# Antibody substitutions at the surface of OrfD

The target is OrfD from Brachyspira hyodysenteriae: MYLPIAEKKKQQLIAKYNIEKEIIALENVILNKPSIIETDQFYTINGHKFPIYKRSSSAIFSSNICLKDQLILFFIRCNDKVLFTDIKFEE

The starting antibody Fv, with each chain numbered sequentially: VH: QVQLVQSGSEVKKPGASVKVSCKASGYTFDDSIYSWVRQAPGQGLEWMGWILPFFDEPKYGNNLQGRVTVTTDTSTATAYMEVRSLTSDDTAVYYCARDDIDDEVEDDIVWGQGTLVTVSS VL: DVVMTQSPLSLPVTLGQPASISCRSSQSLEESDGETDLNWFQQRPGQSPRRLIYKASERASGVPDRFSGSGSGTTFTLKISRVEAEDVGIYYCMQSFQEHSTFGQGTKVEIK

The two are predicted to dock like this:
Amino acid sequence: MYLPIAEKKKQQLIAKYNIEKEIIALENVILNKPSIIETDQFYTINGHKFPIYKRSSSAIFSSNICLKDQLILFFIRCNDKVLFTDIKFEE
Amino acid sequence: QVQLVQSGSEVKKPGASVKVSCKASGYTFDDSIYSWVRQAPGQGLEWMGWILPFFDEPKYGNNLQGRVTVTTDTSTATAYMEVRSLTSDDTAVYYCARDDIDDEVEDDIVWGQGTLVTVSS
Amino acid sequence: DVVMTQSPLSLPVTLGQPASISCRSSQSLEESDGETDLNWFQQRPGQSPRRLIYKASERASGVPDRFSGSGSGTTFTLKISRVEAEDVGIYYCMQSFQEHSTFGQGTKVEIK
Repeated sequence: MYLPIAEKKKQQLIAKYNIEKEIIALENVILNKPSIIETDQFYTINGHKFPIYKRSSSAIFSSNICLKDQLILFFIRCNDKVLFTDIKFEE
Repeated sequence: QVQLVQSGSEVKKPGASVKVSCKASGYTFDDSIYSWVRQAPGQGLEWMGWILPFFDEPKYGNNLQGRVTVTTDTSTATAYMEVRSLTSDDTAVYYCARDDIDDEVEDDIVWGQGTLVTVSS
Repeated sequence: DVVMTQSPLSLPVTLGQPASISCRSSQSLEESDGETDLNWFQQRPGQSPRRLIYKASERASGVPDRFSGSGSGTTFTLKISRVEAEDVGIYYCMQSFQEHSTFGQGTKVEIK
């Protein structure tokens, strides 16, 4: 699941760069094997602070995807759930 | 159009429980924050607890000493609040409120119409 | 719990004149990123509450620009530049800094 503003950014990046397949691949890496990098940032919900994590496309082990670290997903976790808070794509 | 419709007023005896429903329409249920606030007659607002349905982990204030349970049912887009071991001090109008989890998007909080719960012997 | 203290508790006002309501918190409401977790709510007679201000100074959608919020740390102010008849009601500050939000006692605004 994405925050509404992150979902809008995702759709804009798909439309501009045609990278939906790459985004899905990175989502699957995060959801299945979260070898993750904790940032120094927090996302706060009603006073509860969730550490923000990130992963870049360099985590994808697929011969069909050559984005290096251009694609980055940011997310928070609770229990077994992941909520994507931001998405970036470096040209 | 975002709307919250609460269940009707209730009269309870001391020691009973009450469960108030808050049905949401017009938006995605899982990515919204649902809070419960009560107001005793002639008194101010008192925050009770909140939940994010996607994480399914409620948070509560200390003021109700573990007597409150907040839950959700995603299949019906309904939030619930239950108060156990009622006393006359629990007589109040109970409100549900919905807020967006995205701090960067400014949205209005949507409030339910309120549910009067009267506790009398 | 963070205690929120409002002053005054009763505020009779004259139409067209300014009004000011103070709120003080028992601890700082400032996050490490500089955001301030202070909200102002209005409750008109017989109605559900309505958010006027969030982040201490940001007006909520649809709130007239005669309402403004200011302050930081532990001291906050809600101002109405020109009071109108529909501004009658009770005004609450609320901290959302802790996961257990708390309200001030309320300030009843009424026309003289």

Every structure and outcome here comes from a structure prediction model, and none has been tested by experiment.

## CDR-H1 and the target's N-terminus

Trial 1 makes the substitution VH D30E, which is predicted to boost binding. The starting design has no reliable placement on OrfD, whereas the variant settles into one, with E30 in CDR-H1 just grazing the target's M1. Glutamate keeps the charge and adds a little reach, but so faint a contact hardly explains the gain. This variant becomes the reference, the best design so far, on which we build.

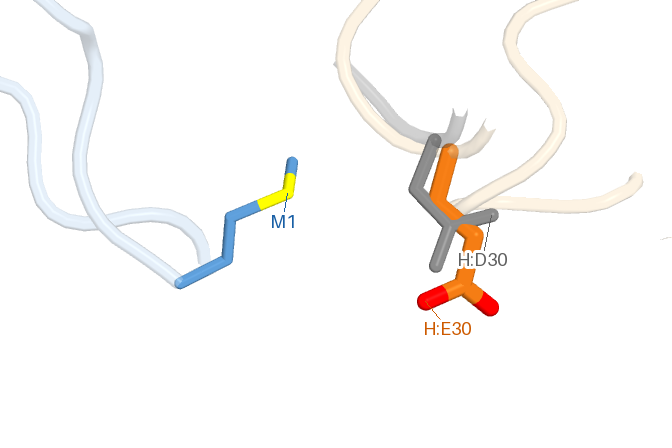
VH D30E near the target's M1, with the old side chain in gray, the new one in orange and target residues in blue. In every panel, a dashed line is a polar contact in that particular model; some don't hold up in repeat predictions, and the text doesn't count them.

## CDR-H2 and the surrounding loops

In trial 2, VH F54I scores below the reference. F54, in CDR-H2, lies against the target's M1, K81, V82 and L83, and its backbone hydrogen-bonds to K81. With isoleucine, the model cannot place the antibody with confidence. Both side chains are hydrophobic, so the difference may be shape: a short, branched group covers less than a flat ring.

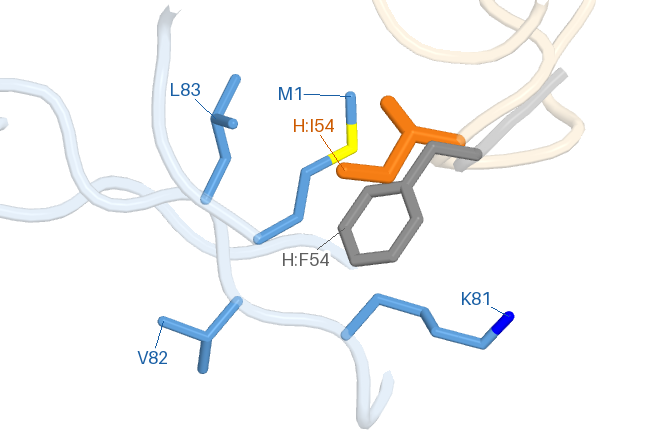
VH F54I with target residues M1, K81, V82 and L83.

Trial 3 combines VH W50N/F54V/F55E and gives a far poorer predicted binder. Besides F54, it removes W50, which rests on the target's I45, N46 and H48, and F55, which nestles among the target's F50, I76, C78, K81 and L83. No dependable pose survives. Stripping three aromatic rings from a largely nonpolar surface is a plausible cause, though we cannot divide the blame.

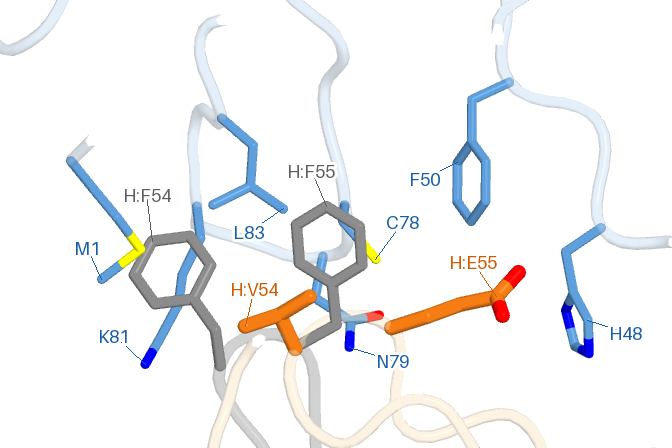
VH F55E and F54V with target residues M1, H48, F50, C78, N79, K81 and L83.

VH W50Y/F54Y/D102L, in trial 4, is predicted to diminish binding. Positions 50 and 54 stay aromatic, yet the placement is again uncertain. In the reference, VH D102 in CDR-H3 touches the target's helical P4 and I5 and hydrogen-bonds to the I5 backbone, which a leucine side chain cannot do. That loss or the smaller ring at 50 could be responsible, and we learn little about Y54 itself.

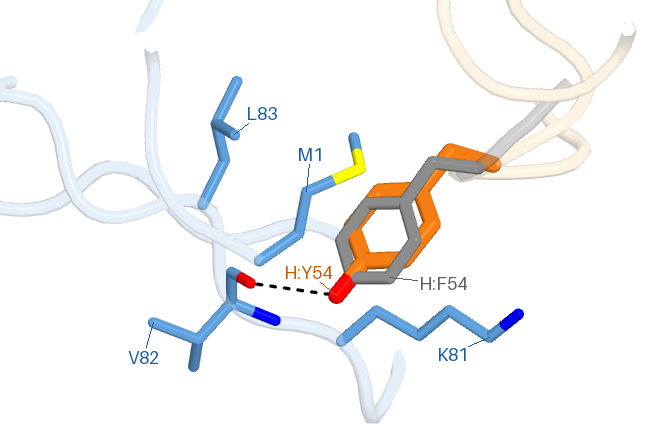
VH F54Y with target residues M1, K81, V82 and L83.

Trial 5 joins VH F55D/D102F with VL Q98L, and it scores far below the reference. VL Q98, in CDR-L3, only brushes the target's N46 and G47, so the VH substitutions are the likelier reasons that the pose becomes unreliable. One puts a charge where F55 meets hydrophobic side chains, and the other removes the carboxylate that bonds to the target's helix.

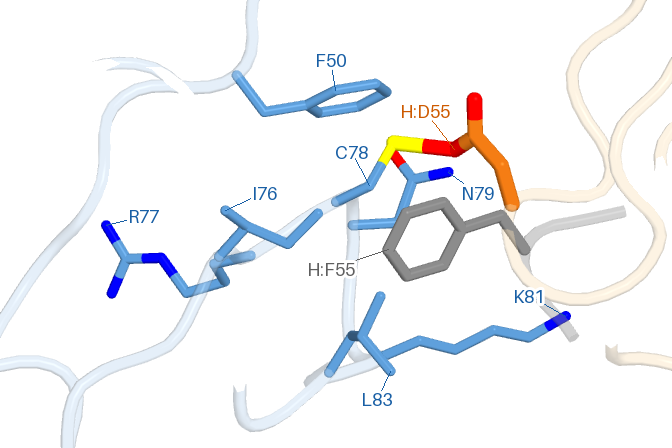
VH F55D with target residues F50, I76, R77, C78, N79, K81 and L83.

For trial 6 we have VH F54E/D103W with VL E31D, a much poorer predicted binder. Glutamate replaces the well-packed ring at VH 54, and bulky tryptophan replaces an aspartate that scarcely reaches the target's Y43. VL E31, in CDR-L1, forms a salt bridge with the target's K49, which a shorter aspartate might struggle to keep. The model finds no convincing arrangement, so these remain possibilities.

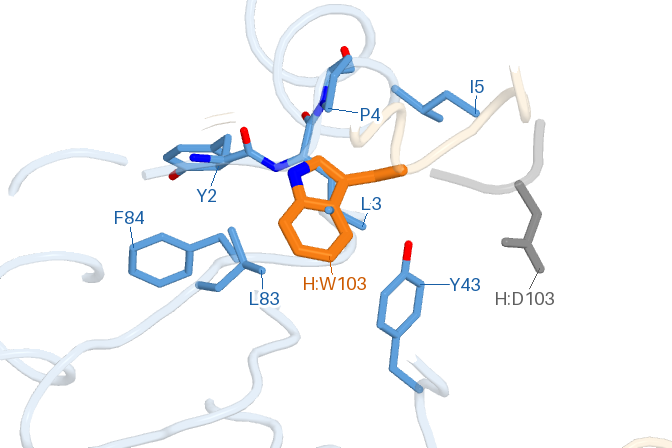
VH D103W, laid onto the reference pose, with target residues Y2, L3, P4, I5, Y43, L83 and F84.

Trial 7 makes just VH F55L, and this is predicted to diminish binding sharply. Leucine is a common stand-in for phenylalanine, but here the antibody loses its defined placement. Since nothing else changes, we can infer that hydrophobicity is not enough: the patch around the target's F50, I76 and L83 seems to need the size and flat face of a ring.

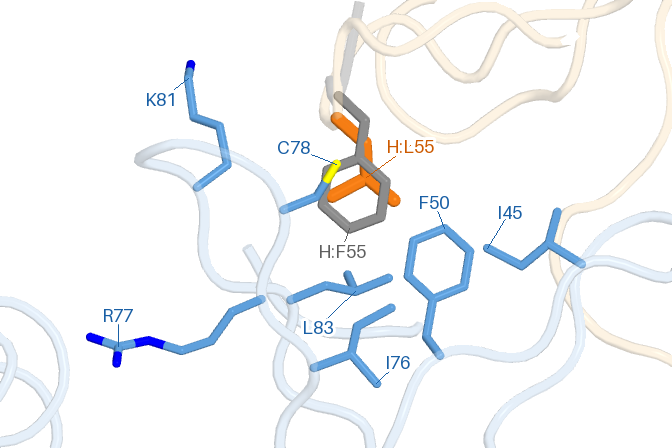
VH F55L with target residues I45, F50, I76, R77, C78, K81 and L83.

In trial 8, VH D31H/E57F scores above the reference. H31 touches the target's M1, as D31 did. The clearer change is in CDR-H2, where E57 met only the target's C78 and F57 also lies against H48 and F50. Nearby, VH I33, L52 and F55 gain contacts with the target's N46, I45 and R77, respectively, while VH K59 leaves the target's H48. Extending the aromatic cluster is a reasonable explanation, although neither substitution is tested alone. Both are carried forward.

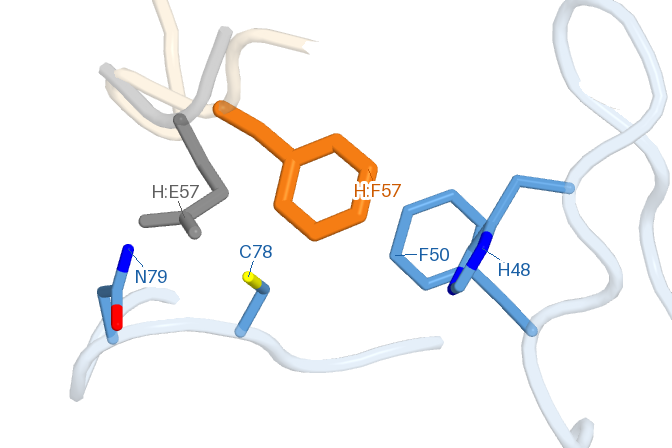
VH E57F with target residues H48, F50, C78 and N79.

## The CDR3 loops and CDR-H2 along the target's strands

Trial 9, VL E99M, produces a far poorer predicted binder. E99, in CDR-L3, both rests against the target's H48 and hydrogen-bonds to it. Methionine has comparable length but lacks the carboxylate, and with it the complex has no trustworthy pose. This suggests that the polar bond helps hold the antibody in position and that nonpolar contact cannot replace it.

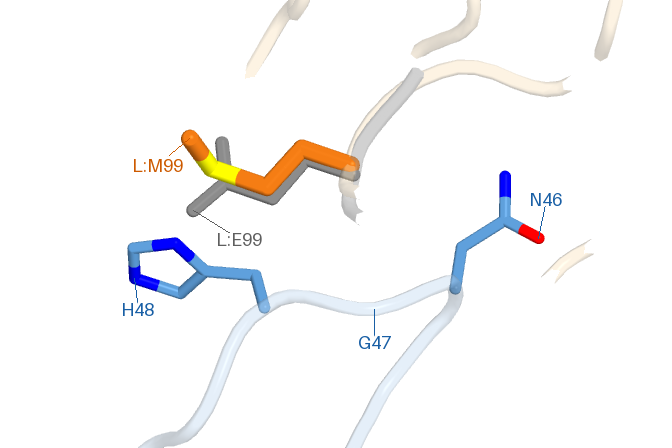
VL E99M with target residues N46, G47 and H48.

With VH I33V/F54Y/D103Q, trial 10 is predicted to boost binding. Y54 keeps the contacts of phenylalanine and adds a hydrogen bond from its hydroxyl to the backbone of the target's V82. Q103 lies against the target's Y43 and bonds to it through its own backbone, where D103 had no lasting contact. The smaller V33 eases away from the target's I45 and N46. VH W50 also loses I45, while VH L52 picks up the target's F50.

The new hydrogen bonds may account for the gain, and all three substitutions enter the reference. Notice that F54Y was also in trial 4, which suggests that its companions caused that setback.

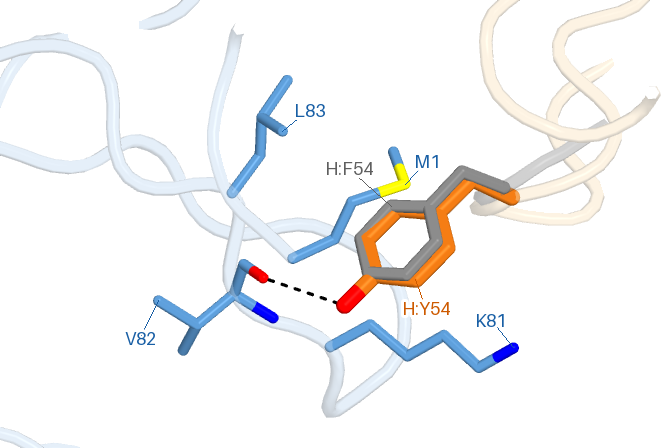
VH F54Y with target residues M1, K81, V82 and L83.

Trial 11 takes VH P53V/Q103E with VL Q98E and scores about level with the reference. Neither residue at VH 53 makes steady contact, and VL 98 stays at the fringe. E103 retains the backbone bond to the target's Y43 but no longer packs against it, and VH I101 loses contact with the target's I45. These losses carry no evident net cost, and the reference stands.

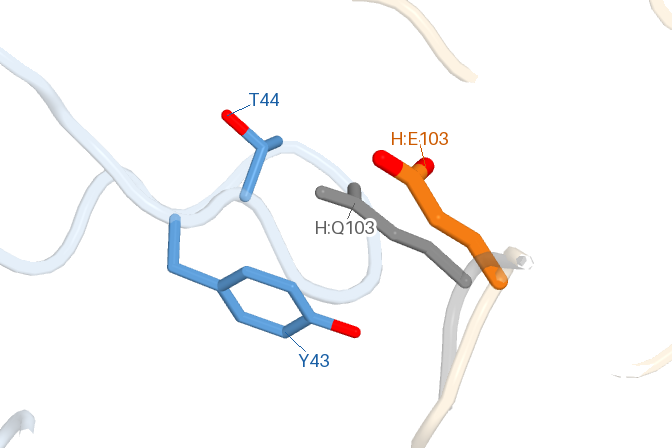
VH Q103E with target residues Y43 and T44.

Trial 12 isolates VL Q98E, which leaves predicted binding essentially unchanged. Glutamate, like glutamine, only skims the target's N46 and G47, so the added charge apparently has little to interact with. The substitution is not kept here.

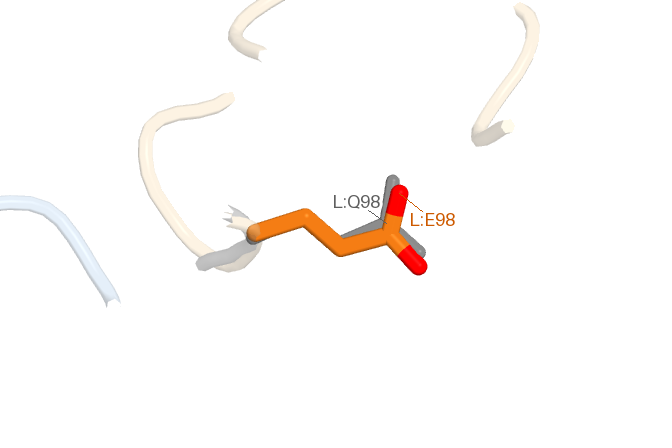
VL Q98E, with no target residue close enough to be drawn.

VH L52P/Y54F/D102Y, in trial 13, scores well below the reference, a large drop. L52 sits against the target's I45 and F50, and proline could both shrink that contact and distort CDR-H2. Position 54 loses its hydroxyl, and a large ring replaces D102 beside the target's L3 and P4. The pose is no longer secure. Earlier references docked with F54, so the other two substitutions are the stronger suspects.

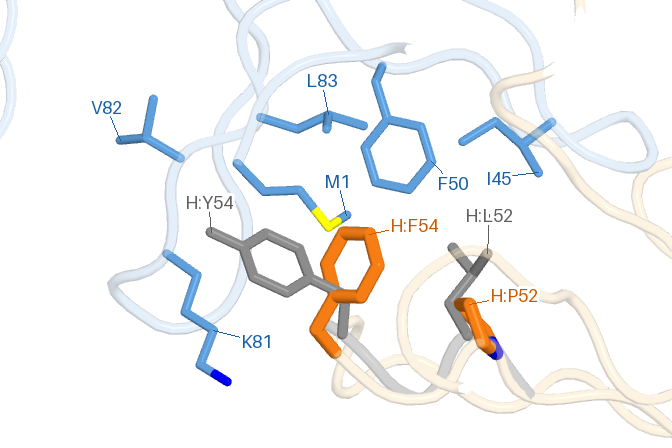
VH Y54F and L52P, laid onto the reference pose, with target residues M1, I45, F50, K81, V82 and L83.

Trial 14 makes VL S101H, giving a better predicted binder. The serine in CDR-L3 has no consistent contact with OrfD. Histidine reaches the target's loop residue N46, packs against it and hydrogen-bonds to its backbone. This single substitution earns the credit, probably because a longer polar side chain bridges a gap that serine cannot. H101 joins the reference.

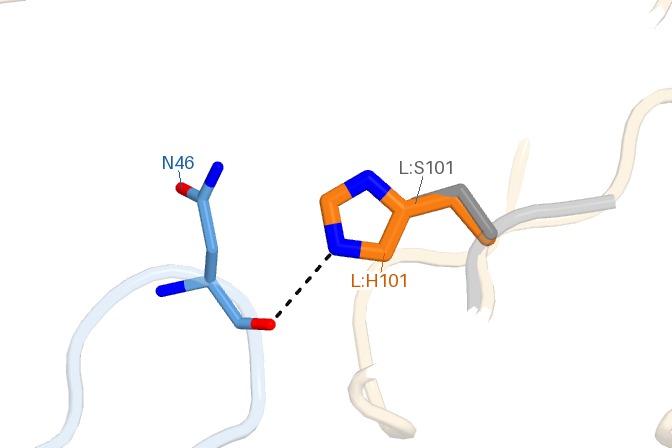
VL S101H with the target's N46.

In trial 15, VH H31I/Y54D/D102L is predicted to diminish binding greatly. This variant does dock, so we can see what changes. I31 keeps the target's M1 and adds L83, but D54 merely grazes M1 and K81, giving up tyrosine's packing and hydrogen bonds. L102 retains only the target's P4, losing L3, I5 and the bond to the I5 backbone. VH I101 and Q103 also lose their backbone bonds to the target's Y43. One added hydrophobic contact apparently cannot offset a looser hold by both CDR-H2 and CDR-H3.

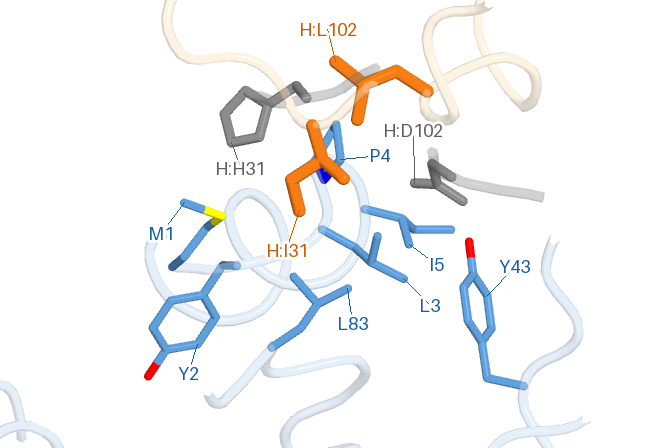
VH D102L and H31I with target residues M1, Y2, L3, P4, I5, Y43 and L83.

Trial 16 combines VH L52I/P58A with VL Q98E, and it scores above the reference. I52 meets the target's I45 and F50 just as leucine did, position 58 stays out of steady contact, and VL E98 remains peripheral. The new feature is a hydrogen bond from the backbone of VH D56 to the target's N79. Since VL Q98E was neutral earlier, the VH pair may be letting CDR-H2 settle differently, though no variant separates them. All three are kept.

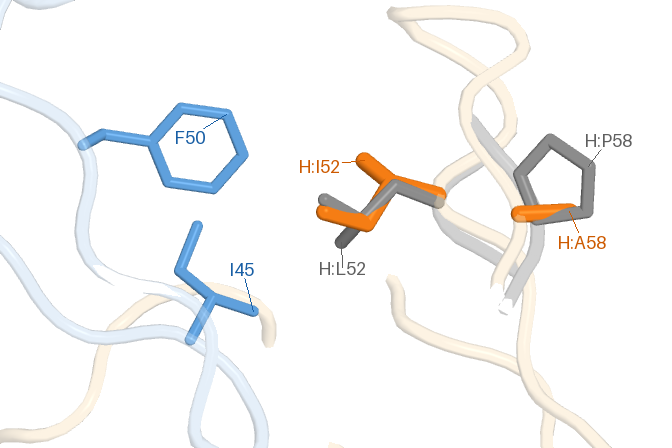
VH L52I and P58A with target residues I45 and F50.

## The whole interface

The best design overall comes from trial 16 and carries VH D30E/D31H/I33V/L52I/F54Y/E57F/P58A/D103Q with VL Q98E/S101H. It is a far better predicted binder than the start, with moderate confidence in its modelled interface.

Its sequence is: VH: QVQLVQSGSEVKKPGASVKVSCKASGYTFEHSVYSWVRQAPGQGLEWMGWIIPYFDFAKYGNNLQGRVTVTTDTSTATAYMEVRSLTSDDTAVYYCARDDIDQEVEDDIVWGQGTLVTVSS VL: DVVMTQSPLSLPVTLGQPASISCRSSQSLEESDGETDLNWFQQRPGQSPRRLIYKASERASGVPDRFSGSGSGTTFTLKISRVEAEDVGIYYCMQSFEEHHTFGQGTKVEIK

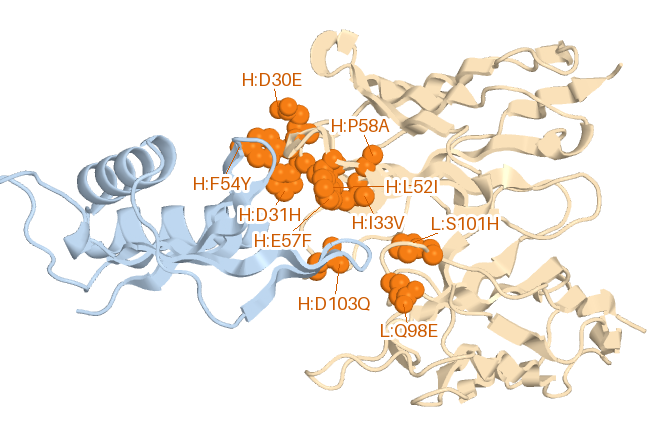
The final complex, with OrfD in pale blue, the antibody in pale orange and side chains that differ from the start as orange spheres.

So what does OrfD want from a binder? The predictions favor an aromatic CDR-H2 spread over the target's strands. VH F55 covers the patch around the target's F50, I76 and L83, where even leucine falls short. VH 54 suits a ring, with tyrosine also bonding to the target's backbone at M1 and V82. VH W50 and F57 both contact the target's H48, and an aliphatic residue at VH 52 rests on its I45 and F50.

Around this core, the predictions favor polar partners: VL E99 for the target's H48, VL H101 for the N46 backbone and VL E31 for K49, although only the first two are tested singly. VH H31 and D102 bond to the target's backbone at Y2 and I5, and the backbones of VH I101 and Q103 hold its Y43.

They argue against small or acidic residues at VH 54 and 55, and against trading the VL E99 carboxylate for a nonpolar group. Hydrophobic replacements of VH D102 also look unwise, though they appear only in combinations. VL 98, at the edge, accepts either glutamine or glutamate.